Side-chain choices in a minibinder against YqfC

The target was sporulation protein YqfC from Eubacteriales, or possibly one domain of it: MAIKDELLFDFAINMPRALVSGNTVILDNVKKLVLLSGGQIIVHNGQRFTSVVGKNLVIKELKDERMLITGDLEQLQFYGTLQEDKD

The starting design was a 69-residue minibinder: SNLFVIVIAKDPEDLRKLLLTVVKIAKNRGNEGIIATVISPLGKITEEDVKRLEDEMKKLFPNIIVKLN

Computed backbone of the complex, before any changes:
Amino acid sequence: MAIKDELLFDFAINMPRALVSGNTVILDNVKKLVLLSGGQIIVHNGQRFTSVVGKNLVIKELKDERMLITGDLEQLQFYGTLQEDKD
Amino acid sequence: SNLFVIVIAKDPEDLRKLLLTVVKIAKNRGNEGIIATVISPLGKITEEDVKRLEDEMKKLFPNIIVKLN
Repeated sequence: MAIKDELLFDFAINMPRALVSGNTVILDNVKKLVLLSGGQIIVHNGQRFTSVVGKNLVIKELKDERMLITGDLEQLQFYGTLQEDKD
Repeated sequence: SNLFVIVIAKDPEDLRKLLLTVVKIAKNRGNEGIIATVISPLGKITEEDVKRLEDEMKKLFPNIIVKLN
């Protein structure tokens, strides 16, 4: 079991990943929707949280742990601890 | 499992749209239930609005609880 394989596995399924293009944000590895509003969306990615802050934010789709968000993006932040998952 | 979410909405029309999104997400993910806590920062959403919208959402997803914070 190589260290490289463990890092690629965690990156693929448990870490925040985001793609931003114009008025579109795509979030990967979305495990839970935590907070939803027109100004902020927070999701959990297994290991961390992703916070999207902006204006007129709309979740267009969530399939296969991939979330499509449209709106005027102002801030994107990844935060949280890796040891909070007790349940 | 249940989908637990905090929903921050400007007014009842905004809340309706956000709840429809929550229901769509819960259906696509196979959640058993939804618990949505609503925050109304402008004070434009009443308990009556929440009850009406909860009843509307129950037609689409019966196991939903919507609470005004």

The site centred on the target strand carrying Leu33, Val34, Leu35 and Leu36. The binder's first strand paired with it through backbone hydrogen bonds from Ile6 and Ile8, with Val5 packing alongside. From the binder's first helix, Leu18 met target Leu36 and Ser37, Thr21 met Leu36 and Ile59, and Ile25 met Leu62, while Arg29 reached the target backbone. All structures and outcomes here came from computation, not experiment.

1. In our computational screen, L18S/R29Q was predicted to weaken binding relative to the start. Binder Leu18 had rested against target Leu36 and Ser37, and Arg29 had hydrogen-bonded to the backbone of target Val30 and Lys31. The variant could not be placed reliably, but both shorter side chains may have fallen short of their partners.

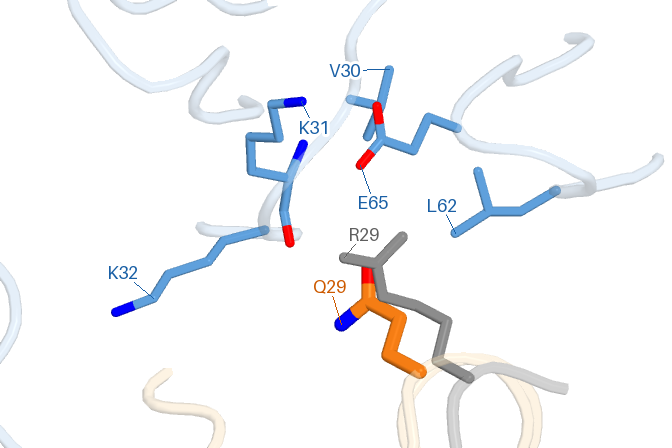
R29Q near target Val30, Lys31 and Glu65, with the old side chain gray, the new one orange and target residues blue. Dashes in these pictures mark polar contacts in a single prediction; the description keeps to bonds found in a majority of the models.

2. When it came to I6L/L18M/T21N, predicted binding got worse, and the model gave no dependable pose. Binder Ile6 had covered target Leu35, while Leu18 and Thr21 shared Leu36. Leucine favors strands less than isoleucine, and asparagine is more polar than threonine, but neither explanation was isolated.

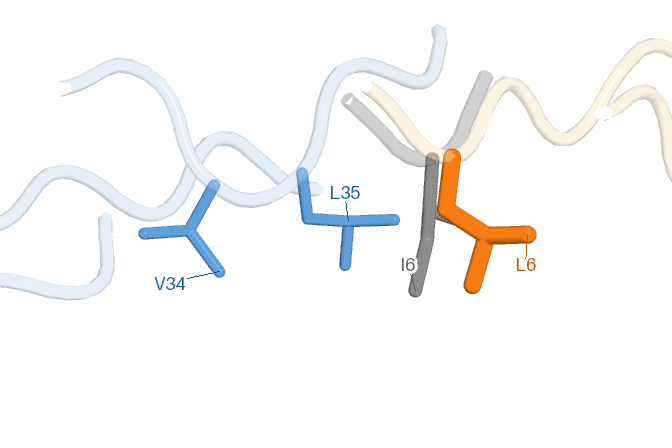
I6L beside target Val34 and Leu35.

3. With F4R/V7T/L18Y in the binder, the complex was expected to be less stable. Binder Phe4 and Val7 had only grazed the target strand, whereas Leu18 had packed against it. The new arrangement was uncertain; a more polar strand or crowding at position 18 could have contributed.

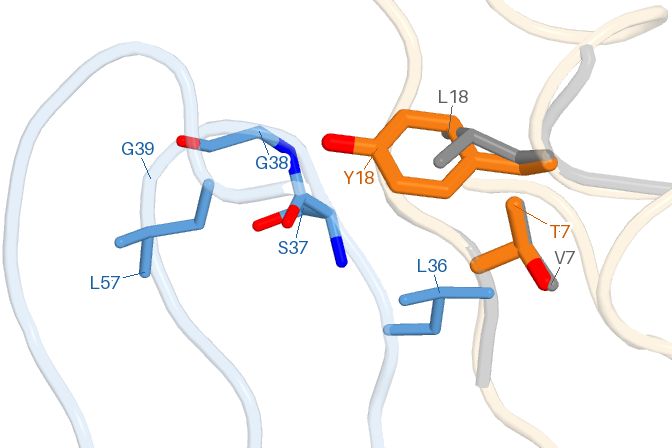
L18Y/V7T laid onto the earlier design's pose, near target Leu36, Ser37 and Leu57.

4. L18H was predicted to strengthen binding greatly, and this variant became the current lead. Binder His18 lay against target Leu36 and Ser37, just as leucine had. A partly polar ring might suit this junction of strand and loop, but the unchanged contacts did not explain so large a gain.

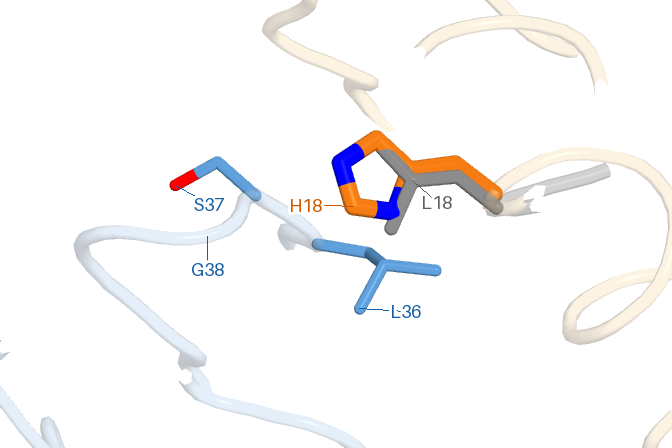
L18H beside target Leu36, Ser37 and Gly38.

5. As for H18N, modelled binding got much worse, leaving the binder's position unresolved. Asparagine retains some of histidine's hydrogen-bonding ability but offers less surface to target Leu36 and Ser37, so polarity alone was probably insufficient.

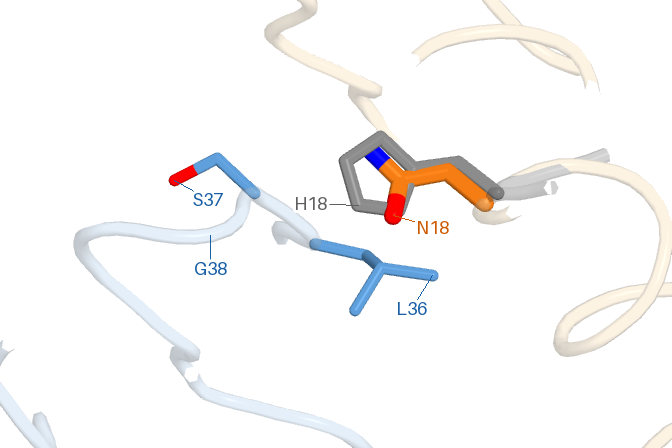
H18N beside target Leu36, Ser37 and Gly38.

6. Once the binder acquired V7W, the complex was predicted to be far less stable. Binder Val7 had made only glancing contact with target Leu36, but it sat between the strand-pairing residues Ile6 and Ile8. No trustworthy structure emerged; the bulky indole may have disturbed that strand or the binder's fold.

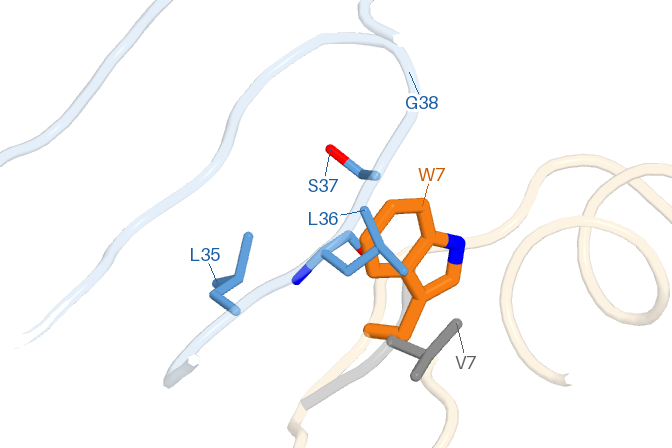
V7W laid onto the earlier design's pose, near target Leu35, Leu36 and Ser37.

7. The screen predicted that K24E/R29S would weaken binding. Binder Lys24 had brushed target Lys60, while Arg29 had hydrogen-bonded to the Lys31 backbone and leaned on Leu62. Neither replacement kept a lasting contact. Losing arginine's reach seemed the likelier cause, although the mutations were not separated.

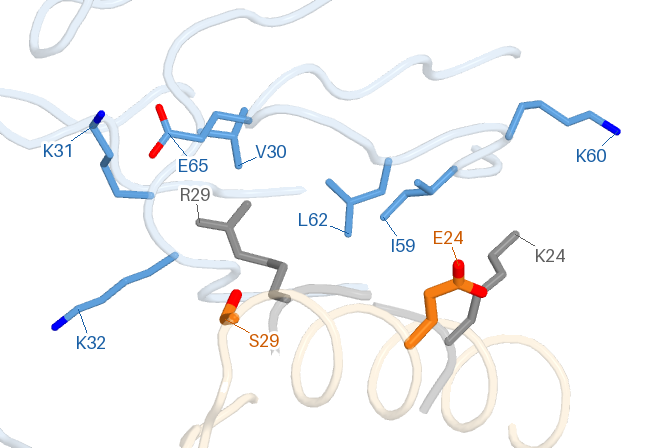
K24E/R29S near target Lys31, Lys60 and Leu62.

8. For K24Y/N28L/R29L, computed binding got much worse, with no reliable placement. Binder Lys24 and Asn28 had been marginal contacts of target Lys60 and Leu62. A leucine side chain could not reproduce Arg29's hydrogen bond to target Lys31, which may have been part of the cost.

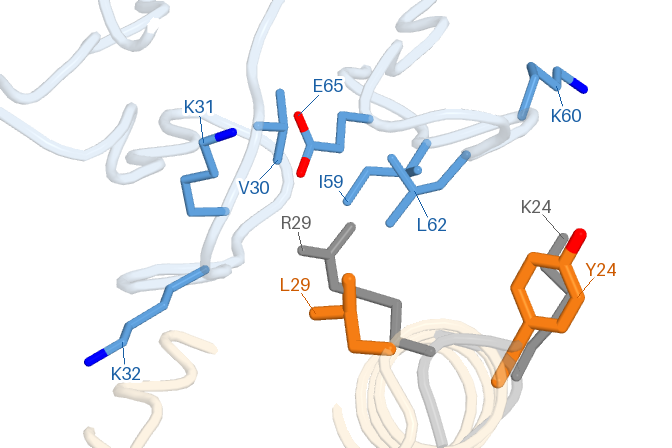
K24Y/R29L near target Lys31, Lys60 and Leu62.

9. With I6Y/H18V/I25Q, the complex was expected to be far less stable, and its geometry was uncertain. These mutations altered the binder's partners for target Leu35, for Leu36 and Ser37, and for Ile59 and Leu62. Polar glutamine plausibly suited that last, hydrophobic pair poorly, but the blame could not be assigned.

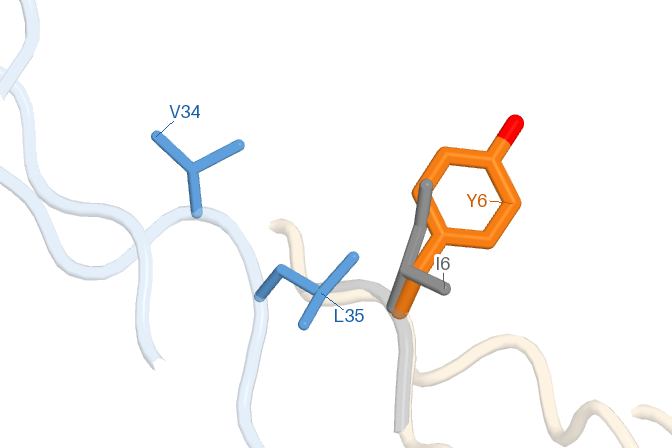
I6Y laid onto the earlier design's pose, beside target Val34 and Leu35.

10. In the screen, I6M/N28D was predicted to strengthen binding, and both mutations joined His18 in the current lead. Binder Met6 kept the backbone bonds to target Val34 and Leu36 and the packing against Leu35. Asp28 gave up a faint contact with target Leu62, and binder Val5 lost Leu35. These contacts did not account for the improvement.

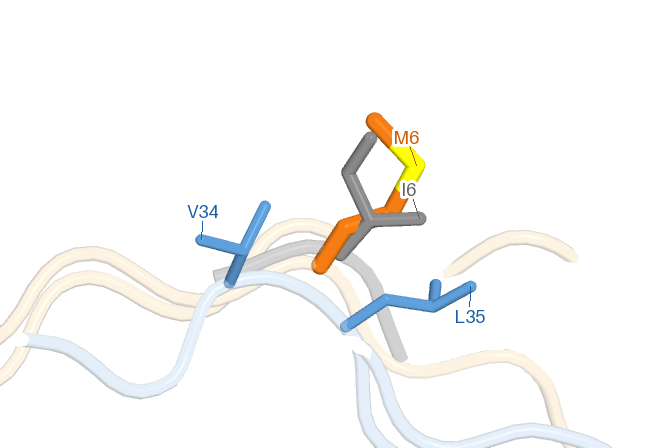
I6M beside target Val34 and Leu35.

11. When it came to D28V, predicted binding got much worse. Binder Asp28 had held no steady contact, whereas Val28 skimmed target Leu62 and Arg29 gained a hydrogen bond to the target's Val30 backbone. The contacts left the loss unexplained.

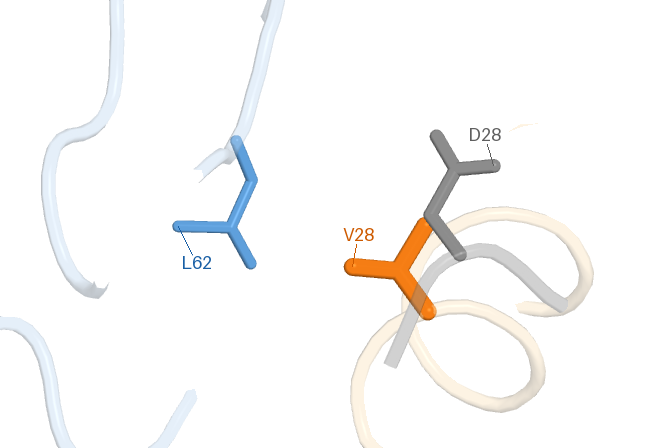
D28V beside target Leu62.

12. Once the binder acquired N2T/I25F/D28V, the modelled complex was more stable, and all three mutations entered the current lead. Binder Ile25 had touched target Ile59 and Leu62; Phe25 instead spread across Val30, Lys32, Leu33, Leu62 and Met67. Binder Arg29 shifted its packing from target Leu62 to Lys31 and Glu65, and Val5 gained Val34. Since Thr2 made no lasting contact and D28V alone had hurt, the ring's fit in this largely hydrophobic patch was a plausible, though not isolated, explanation.

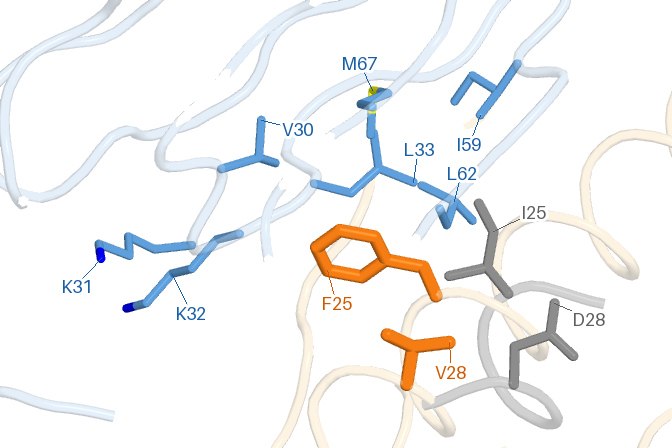
I25F/D28V near target Val30, Leu33, Leu62 and Met67.

13. H18L was predicted to leave binding about unchanged, so His18 stayed. Both side chains packed against target Leu36 and Ser37, although binder Val5 lost Val34. Histidine's earlier advantage thus appeared to depend on context, perhaps mattering less once Phe25 was present.

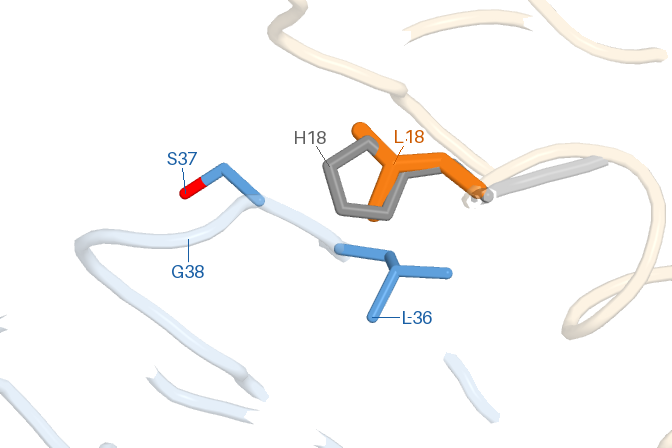
H18L beside target Leu36, Ser37 and Gly38.

14. As for M6I/R29K, computed binding stayed roughly where it was, and neither mutation was kept. Binder Ile6 preserved the strand pairing. Lys29 retained arginine's salt bridge to target Glu65 and its packing against Lys31, while the hydrogen bond moved from the Lys31 backbone to that of Val30. Either long, positive side chain seemed to serve.

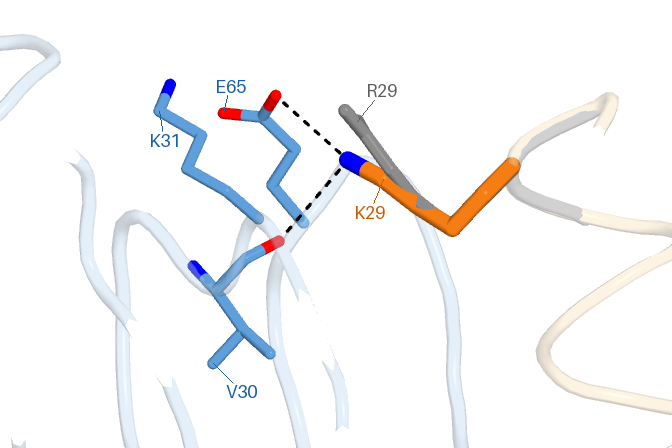
R29K near target Val30, Lys31 and Glu65.

15. With F4P/N31F, the complex was expected to be more stable, and the variant became the current lead. Binder Pro4 kept a light touch on target Leu33 but not Val34, and Phe31 newly brushed target Lys31 and Lys32. Elsewhere, binder Leu3 gained packing against Lys32 and Val28 against Asp64, while Arg29 left target Lys31 to bond with the Val30 backbone. The benefit may therefore have been indirect.

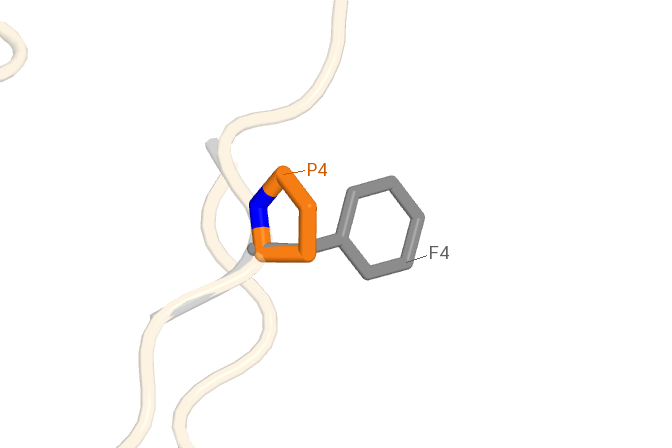
F4P, with no target residue close enough to be drawn.

16. Our screen predicted that F25E/R29K would weaken binding greatly, and it yielded no credible pose. Lysine had been tolerated at binder position 29 in trial 14, so suspicion fell on glutamate, which put a charge where phenylalanine had covered target Val30, Leu33, Leu62 and Met67.

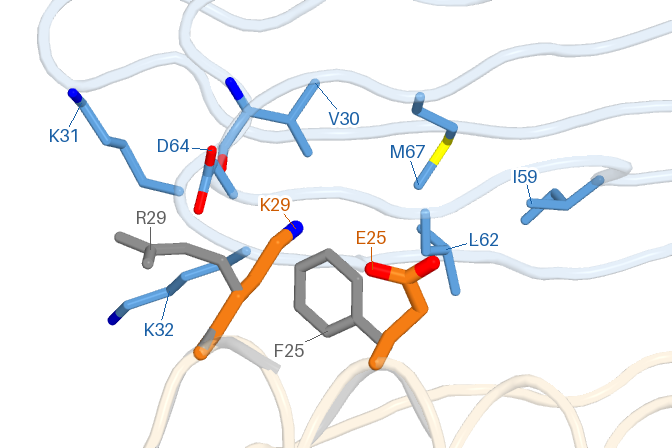
F25E/R29K laid onto the earlier design's pose, near target Val30, Leu62 and Met67.

17. For M6Y, predicted binding stayed about level, and Met6 was retained. Binder Tyr6 lost the packing against target Leu35 but kept the backbone bonds to Val34 and Leu36, suggesting that the main chain did much of the work here.

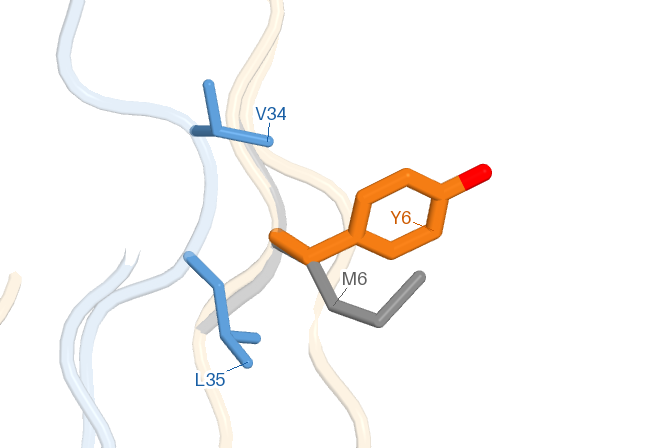
M6Y beside target Val34 and Leu35.

18. With M6I/N69A, the modelled complex was about as stable as before, and the current lead stood. Binder Ile6 made the same contacts as methionine, and position 69 engaged the target in neither form. Binder Val28 lost target Asp64 at no evident cost.

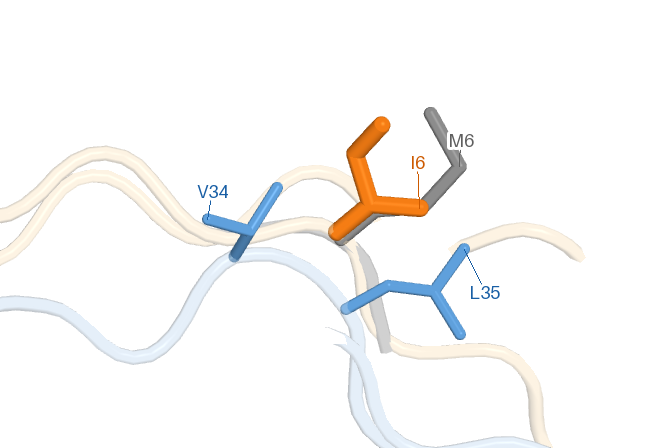
M6I beside target Val34 and Leu35.

19. In the screen, I8L/F25I was predicted to weaken binding greatly. Binder Ile8 had packed against target Leu35 and Ser37 while pairing with Leu36, and Phe25 had covered the patch around Leu62 and Met67. The variant could not be positioned with confidence; the missing ring, altered branching in the strand, or both may have been responsible.

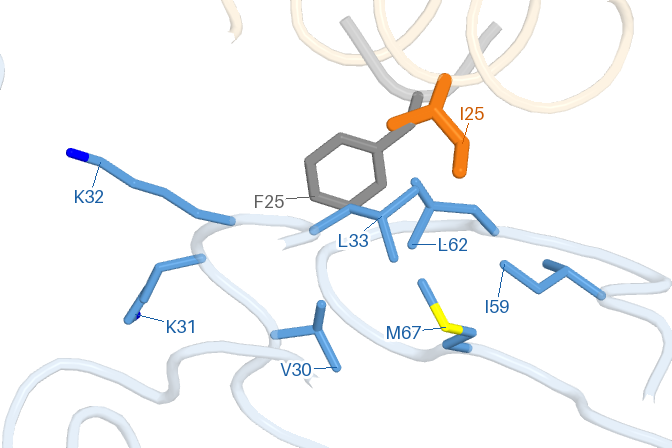
F25I near target Val30, Leu33, Leu62 and Met67.

The best design was that of trial 15, which carried N2T/F4P/I6M/L18H/I25F/N28V/N31F relative to the start. It ranked far above the start, and its interface was predicted with confidence.

Its sequence was: STLPVMVIAKDPEDLRKHLLTVVKFAKVRGFEGIIATVISPLGKITEEDVKRLEDEMKKLFPNIIVKLN

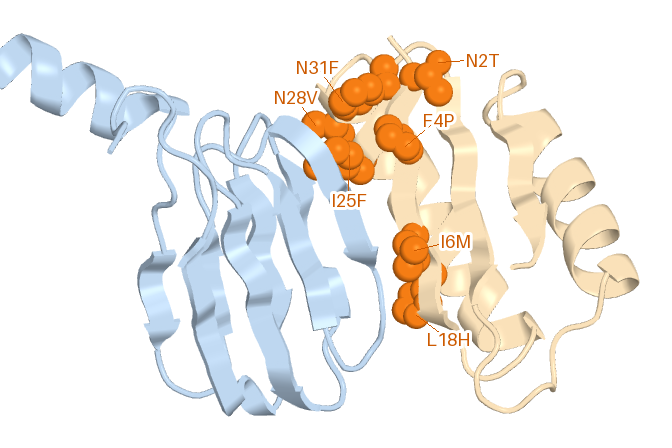
The whole final complex, with the target pale blue, the binder pale orange and side chains that differ from the start as orange spheres.

The predictions favored a binder strand paired with target Val34 and Leu36 through the backbone of positions 6 and 8, supported by hydrophobic Leu3, Val5 and Ile8. Position 6 accepted methionine, isoleucine or tyrosine in the later designs, whereas position 7 fared far better with valine than with tryptophan.

On the binder helix, they favored phenylalanine at position 25 against the target's hydrophobic patch, and arginine or lysine at 29 to reach the target backbone and Glu65. Position 18 suited histidine, or leucine in the later background, against target Leu36 and Ser37, with Thr21 packing nearby. The choices to avoid were asparagine at 18, tryptophan at 7 and, on the evidence of combined mutations only, polar residues at 25 or shorter, uncharged ones at 29. Valine at 28 was harmful alone and was carried forward only alongside other changes.